# A minibinder against pectinesterase inhibitor 9

The surface this binder covers is a mostly helical face of pectinesterase inhibitor 9 from Arabidopsis thaliana, with a mix of charged, polar and hydrophobic side chains.

Target sequence: TPNRSESDQFIVSSCQTTQYPSLCVHTLSAYATKIRHNNDQDLAQTALIISLARAKSVTIFVAKLTKETPKFKRREYLAIKDCIEVLGNSVDRLAQSVKELARAGHAVASEDFMWKMSNVQTWVSAALTDETTCLDGFSERAMGGKVKRLIRYKVVHVAQVTSNALALVNQFAEKRSVKFP

Starting minibinder, 94 residues: SEEEIEALLEQFRALLEEVEKAPLSEIYDIADEMVHLLRGAKFLSDEAFDSLMDLVERTLKSAQDGLFTAASVERAMDIAEEILRNGSYDFAAD

Backbone model:
């Protein structure tokens, strides 16, 4: 069986622990060659990088959509402005998480690993909260229109990708922590 | 705008047929193509756009669950045509 088959099976199996298993397989399968067999760190790292990329892309999309739309109601403008801000916070936290996870993978001492993974878990959780805060802002302001609908569609997907990434980070942290003496 | 409606319906059908035949790993990319198509259809009212976006999301859910068949394509096309000609669709009554 090709090495791709083993990597695909690992991805499918690992994704069963996530809230959105089909999306998890979809996002990770495109990067199967970057994920070594049974390497939970590669899996979590890749998931975070994808989440960061998706968050950046949505932030750019929202900004461009805002610029291209000739007029907004005040409530629409405030909701979009708030969403851009919290998405920016999510991007920052995910970027920190990508770097910290890589450092955690090189940790020699259990205390150092656990500290770094606690940071990653905290920051990814905060990023997910930022993403869902954007969605809540649109619900609270009773808005319609194509702009709101497009932003919601994009942000829901990012939040789901981030949720899956957090699950895989947790799995890595748990499995690696039992290997320390 | 009849010409625009027929062109949109033709392209939408093609994407729905792709969803029906695609592996799960590809359905999200096809859904994004549908959204891109709908965004480009500037003749759509806000209500029609919202209803068509609901249809895309329901199609994606159905495909994820393994329930999107050739019959599903025809049903989705009937709904899309109703939205385009009547401006909305009541998914709750469906």
């Amino acid at each position: 069986t090709p090495n791709r088959s083993e990597s695909d099976q690992f991805i499918v199996s690992s994704c069963q622990t996530t809230q959105y298993p089909s999306l998890c397989v979809h996002t990770l399968s495109a990067y199967a060659t970057k994920i070594r067999h049974n390497n939970d760190q590669d899996l979590a790292q890749t998931a975070l990088i994808i989440s960061l990329a998706r968050a950046k892309s949505v932030t750019i999309f929202v900004a461009k959509l805002t610029k291209e739309t000739p007029k907004f109601k005040r409530r629409e403008y405030l909701a979009i402005k708030d969403c851009i801000e919290v998405l920016g916070n999510s991007v920052d936290r995910l970027a920190q998480s990508v770097k910290e996870l890589a450092r955690a993978g090189h940790a020699v001492a259990s205390e150092d690993f656990m500290w770094k993974m606690s940071n990653v878990q905290t920051w990814v959780s905060a990023a997910l909260t930022d993403e869902t805060t954007c969605l809540d802002g649109f619900s609270e302001r009773a808005m319609g229109g194509k702009v709101k609908r497009l932003i919601r569609y994009k942000v829901v997907h990012v939040a789901q990708v981030t949720s899956n990434a957090l699950a895989l980070v947790n799995q890595f942290a748990e499995k690696r922590s039992v290997k320390f003496p | 705008s009849e010409e625009e409606i027929e062109a949109l319906l033709e392209q939408f059908r093609a994407l729905l047929e792709e969803v029906e035949k695609a592996p799960l790993s590809e359905i999200y990319d096809i859904a994004d193509e549908m959204v891109h198509l709908l965004r480009g259809a500037k003749f759509l009212s806000d209500e029609a756009f919202d209803s068509l976006m609901d249809l895309v999301e329901r199609t994606l859910k159905s495909a994820q669950d393994g329930l999107f068949t050739a019959a599903s394509v025809e049903r989705a096309m009937d709904i899309a045509e109703e939205i385009l000609r009547n401006g909305s669709y009541d998914f709750a009554a469906d």

All structures and changes in binding here are computed, not measured. Each trial mutates the parent, meaning the best binder so far, and is compared with it. Mutations carry forward only when a variant becomes the parent.

## The faces of binder helices 2 and 3

How does Phe49Trp + Met53Glu alter the way the binder recognises the target? Predicted recognition worsens sharply. On helix 3 of the parent, Phe49 rests against target Lys146, Arg149 and Leu150, and Met53 against target Arg149 and Tyr153. The variant cannot be placed reliably. A larger ring or a new charge may disrupt this packing, but their effects cannot be separated.

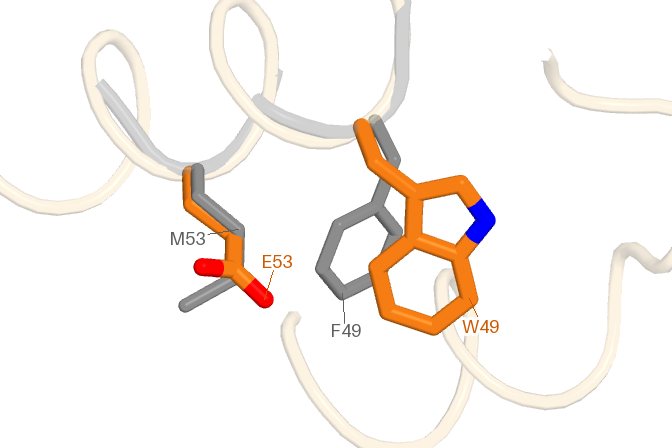
Phe49Trp + Met53Glu, parent overlaid on the new pose, with old side chains gray and new ones orange; target residues, otherwise blue, are too distant to draw. Each close-up shows one of several predicted models, with close polar atoms joined by dashes; a bond that most other predictions lack is treated as absent in the text.

Consider Tyr28Asp + Met53Trp. Does it raise, lower or preserve binding? It greatly lowers predicted binding. The parent's Tyr28, on helix 2, lies against target Ser22, Leu23 and His26, while the variant has no dependable pose. Losing that ring, crowding position 53, or both could be responsible.

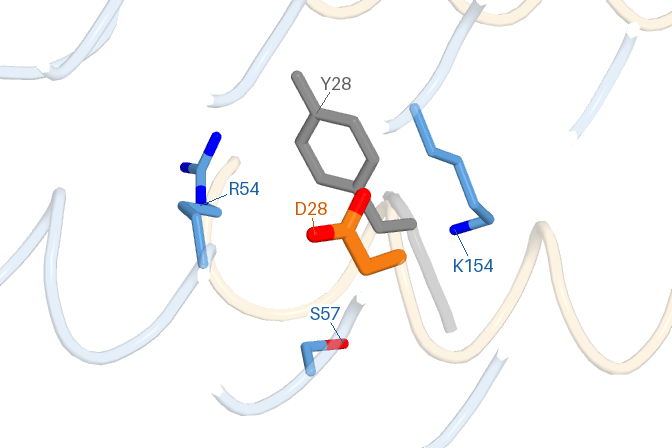
Tyr28Asp with target Arg54, Ser57 and Lys154, parent overlaid on the new pose.

Does the Leu44Asp variant show enhanced affinity over the parent? No, predicted affinity is much diminished. Binder Leu44, in the loop between helices 2 and 3, makes a backbone hydrogen bond to target Lys146. With aspartate, no convincing complex emerges, perhaps because the leucine side chain helps shape the loop.

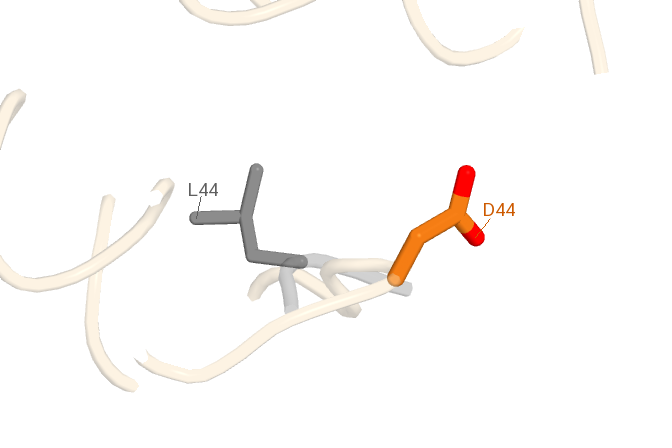
Leu44Asp, parent overlaid on the new pose, with no target residue in range.

How does Asp32Phe alter recognition? It is predicted to worsen greatly. Asp32, on binder helix 2, hydrogen-bonds to target Tyr153, whereas the variant's placement is uncertain. Phenylalanine's side chain cannot make that bond and may be too bulky here.

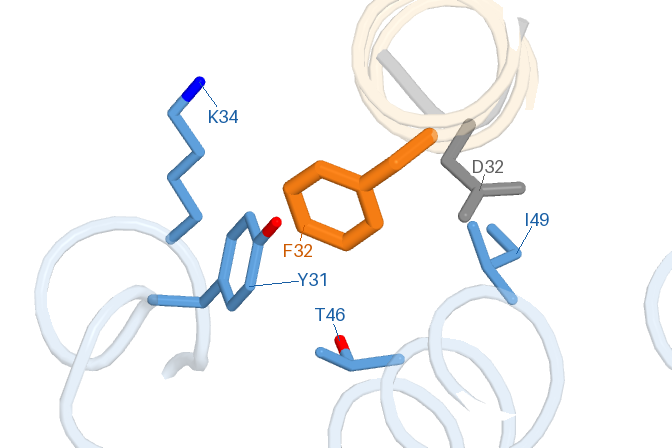
Asp32Phe with target Tyr31, Lys34, Thr46 and Ile49, parent overlaid on the new pose.

## The rim and its surroundings

Consider Arg39Ser. Does it raise, lower or preserve binding? It roughly preserves predicted binding. Arg39, on binder helix 2, forms a salt bridge with target Glu68 and leans on target Leu150; serine only grazes that leucine. New contacts may offset the loss: binder Tyr28 hydrogen-bonds to the backbone of target Leu23, and binder Gln64 meets target Ser22.

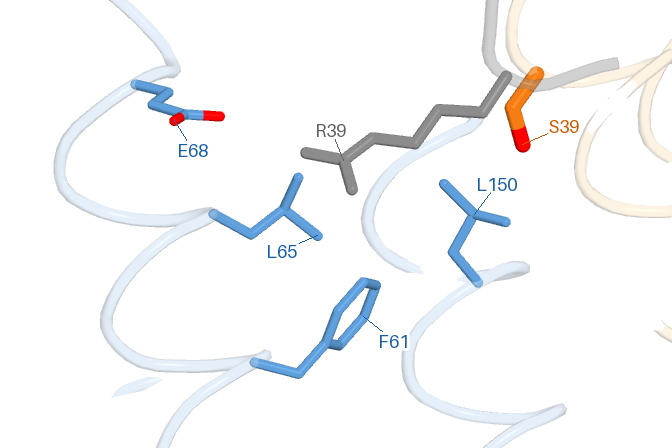
Arg39Ser with target Phe61, Leu65, Glu68 and Leu150.

Does Ile5Arg enhance affinity over the parent? Yes, predicted affinity is slightly enhanced, and this variant becomes the parent. Neither residue at this helix 1 position keeps contact with the target, so the contacts do not explain the gain.

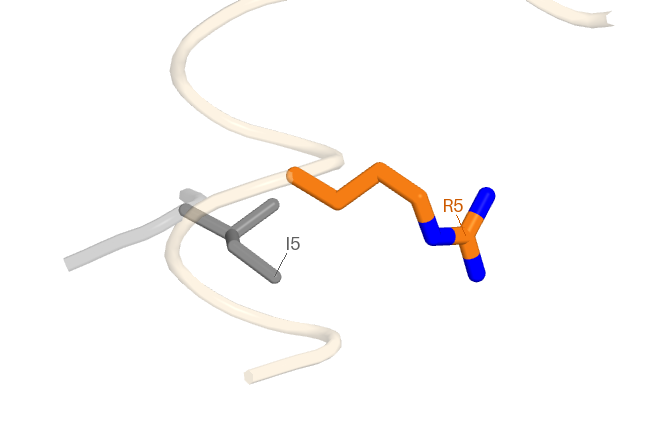
Ile5Arg, with no target residue near enough to draw.

How does His36Asp alter recognition? Predicted recognition is essentially unchanged. Neither side chain on binder helix 2 steadily engages the target. Nearby changes may cancel out: binder Tyr28 trades target Ser22 for His157, and binder Asp50 exchanges its salt bridge to target Arg149 for a backbone hydrogen bond.

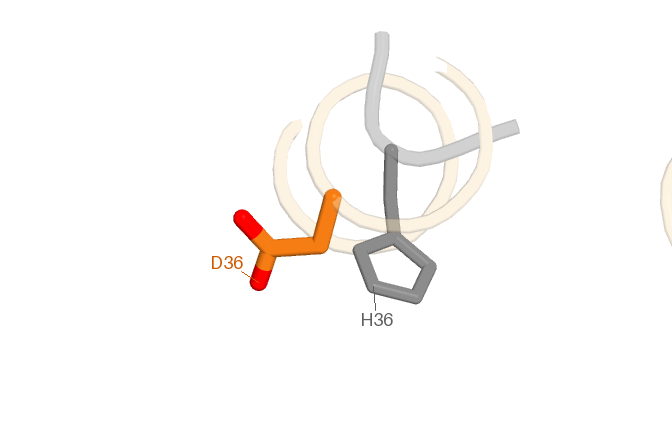
His36Asp, with no target residue in range.

Consider Leu24Tyr + Ser45Tyr. Does binding rise, fall or hold? Predicted binding falls steeply. In the parent, Leu24 on helix 2 just brushes target Ser22, and loop residue Ser45 brushes target Lys146. The variant has no trustworthy pose, so poor accommodation of one or both rings is only a possible explanation.

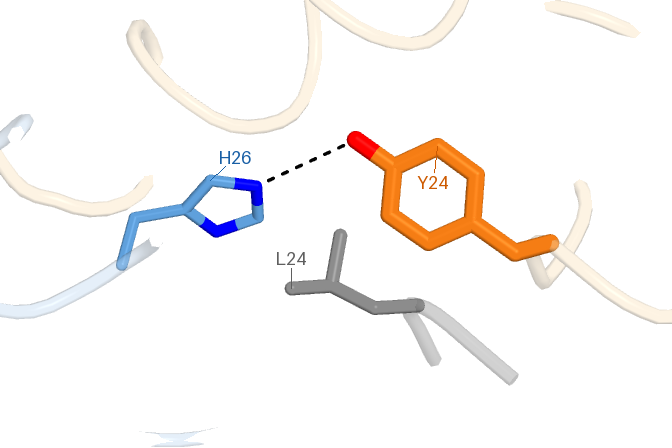
Leu24Tyr with target His26, parent overlaid on the new pose.

## Binder helix 2 and the adjoining loop

Does His36Asp + Arg39Ser + Lys42Asp enhance affinity over the parent? Yes, predicted affinity is greatly enhanced, and all three mutations carry forward. Binder Asp36 forms a salt bridge with target Lys154, where histidine had no steady partner. Binder Ser39 gives up the bridge to target Glu68, stays against Leu150 and gains a backbone hydrogen bond to Lys146. In the binder's loop, Lys42 hardly reaches target Lys146, but Asp42 pairs with its charge.

The pose also shifts, bringing binder Leu24, Ser25 and Tyr28 against target His26, Ala30 and Arg54, respectively. A more negative binder face plausibly suits these target lysines. His36Asp and Arg39Ser each change little alone, but Lys42Asp is never isolated, so credit belongs to the combination.

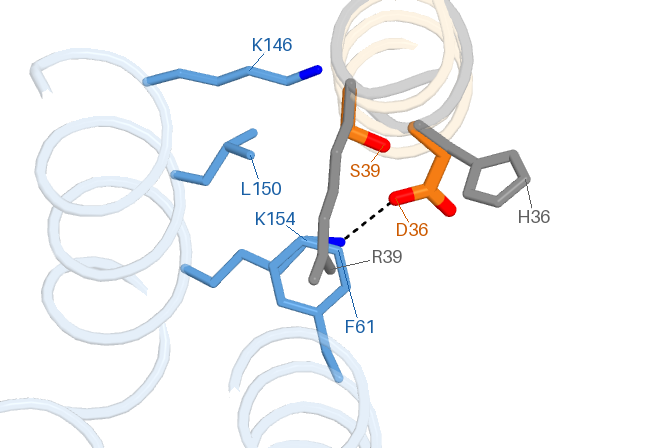
Arg39Ser + His36Asp with target Phe61, Lys146, Leu150 and Lys154, parent overlaid on the new pose.

How does Asp36Glu alter recognition? Modelled recognition worsens sharply. The salt bridge to target Lys154 dwindles to a glancing contact, and binder Leu24, Ser25 and Tyr28 lose their newly acquired packing. The charge is the same, so glutamate's extra methylene probably spoils the geometry.

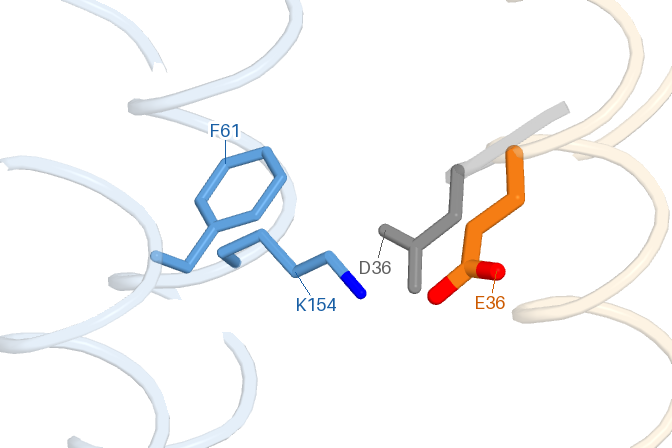
Asp36Glu with target Phe61 and Lys154.

Consider Tyr28Asn + Ala31Val + Phe49Gln. Does it raise, lower or preserve binding? It lowers predicted binding by a wide margin. The parent's Tyr28 sits against target Arg54, Tyr153 and His157, its Ala31 skims target Tyr153, and its Phe49 covers target Lys146, Arg149 and Leu150. No reliable arrangement emerges for the variant. Replacing two rings with amides likely removes useful packing, though valine may also contribute.

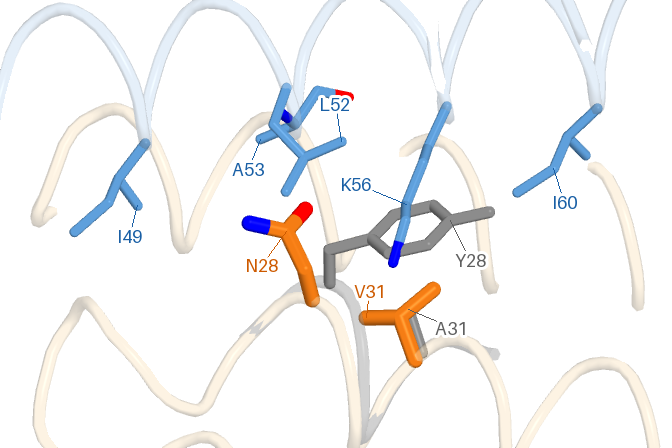
Tyr28Asn + Ala31Val with target Ile49, Leu52, Ala53, Lys56 and Ile60, parent overlaid on the new pose.

Does Ser25Phe + Tyr28Thr enhance affinity? No, computed affinity is greatly diminished. Binder Phe25 meets target Ala30 as serine does, while Thr28 keeps target Arg54 but loses Tyr153 and His157. The bridge from binder Asp36 to target Lys154 also disappears. Threonine may be too short to replace the ring, although the added bulk at position 25 could matter too.

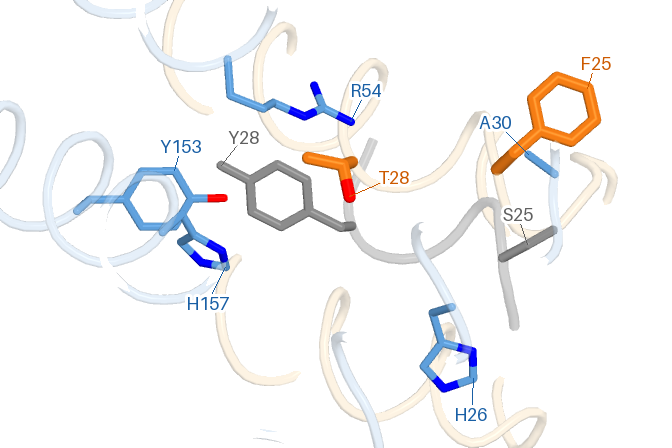
Ser25Phe + Tyr28Thr with target His26, Ala30, Arg54, Tyr153 and His157.

## Around target Tyr153 and beyond

How does Ile30Val + Leu60Gln alter recognition? Predicted recognition improves, and the pair joins the parent. On binder helix 3, Leu60 scarcely meets target Tyr153, whereas Gln60 hydrogen-bonds to it. Position 30 on helix 2 has no lasting target contact either way, and binder Tyr28 loses target Arg54. The new bond is a plausible cause, but an indirect effect of valine cannot be excluded.

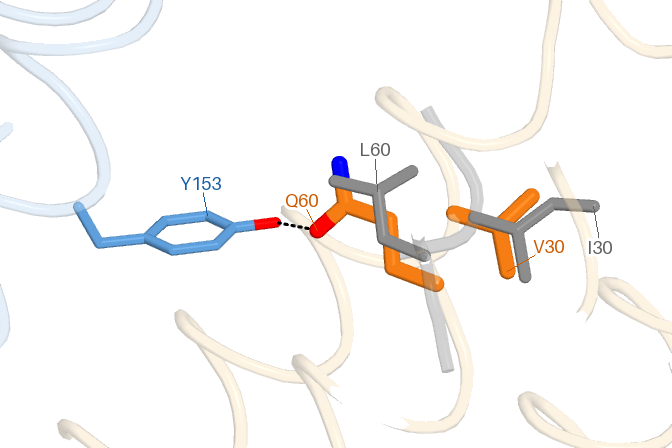
Ile30Val + Leu60Gln with target Tyr153.

Consider Asp36His + Ser39Phe + Gln60Ile. Does binding rise, fall or hold? It is predicted to fall sharply. Binder His36 loses the salt bridge to target Lys154, and Ile60 loses the hydrogen bond to target Tyr153. Binder Phe39 lies against target Leu65, Lys146 and Leu150 but lacks serine's backbone hydrogen bond, and the pose shifts. The new packing apparently cannot replace these polar links.

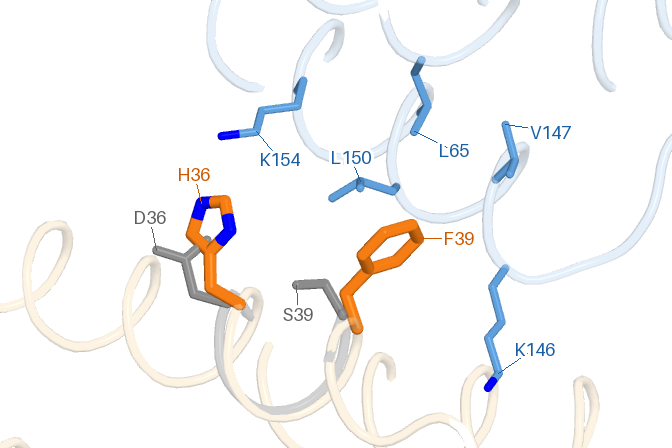
Asp36His + Ser39Phe with target Leu65, Lys146, Val147, Leu150 and Lys154, parent overlaid on the new pose.

Does Tyr28Asn + Ala31Ile enhance affinity over the parent? No, predicted affinity is far lower. Binder Tyr28's packing against target Tyr153 and His157 gives way to faint contacts with target Leu23, Thr27 and His157. Binder Ile31, like alanine, only skims target Tyr153. Links from binder Asp32 to target Lys154 and from binder Gln60 to target Tyr153 also vanish. Ring loss may again be the cause, though isoleucine could share responsibility.

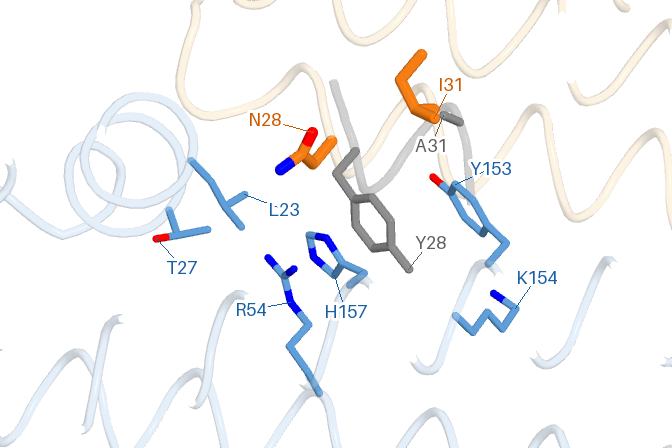
Tyr28Asn + Ala31Ile with target Leu23, Thr27, Arg54, Tyr153, Lys154 and His157.

How does Met53Phe alter recognition? Predicted recognition stays about the same, so the parent keeps methionine. The ring retains contact with target Arg149 and Tyr153 and adds Leu150, while binder Phe49 loses target Arg149. This site seems to accept either hydrophobic side chain.

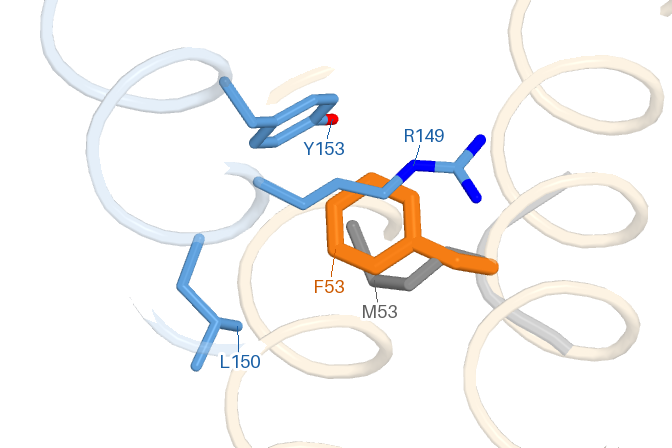
Met53Phe with target Arg149, Leu150 and Tyr153.

Consider Ala92Glu. Does it raise, lower or preserve binding? It roughly preserves predicted binding and is not carried forward. Neither residue in this loop near the binder's C-terminus steadily touches the target, which fits the lack of effect.

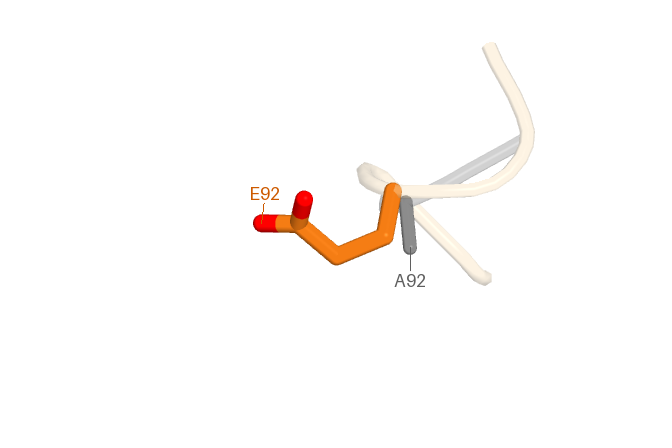
Ala92Glu, with no target residue close enough to draw.

## The whole interface

The best design carries Ile5Arg + Ile30Val + His36Asp + Arg39Ser + Lys42Asp + Leu60Gln. It is predicted to bind far better than the starting design, with a confidently modelled interface.

Its sequence: SEEEREALLEQFRALLEEVEKAPLSEIYDVADEMVDLLSGADFLSDEAFDSLMDLVERTQKSAQDGLFTAASVERAMDIAEEILRNGSYDFAAD

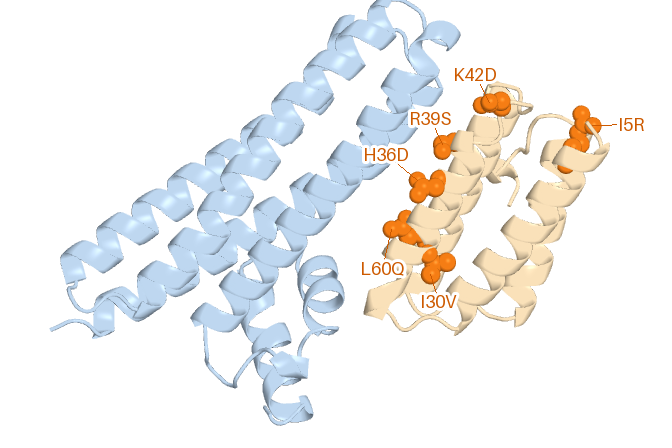
The whole final complex, with the target pale blue, the binder pale orange and side chains that differ from the start as orange spheres.

The predictions favor an acidic binder face opposite the target's basic residues. Binder Asp29 pairs with target Arg54, Asp32 and Asp36 with target Lys154, and Asp42 with target Lys146. Binder Asp50, Asp54 and Glu57 all engage target Arg149.

They also favor keeping aromatic and hydrophobic packing: binder Tyr28 against target Tyr153 and His157, binder Phe49 against target Lys146, Arg149 and Leu150, and binder Val35 and Met53 (or Phe53) against target Tyr153. A small serine at binder position 39 and a hydrogen-bonding glutamine at 60 belong to favored combinations, though neither shows a gain in isolation.

The predictions argue against lengthening binder Asp36 to glutamate, putting phenylalanine at 32 or placing aspartate at 44. With less certainty, because these mutations come in groups, they also disfavor replacing the rings at binder positions 28 and 49 with smaller polar side chains, or adding large rings at 24, 25, 39 and 45.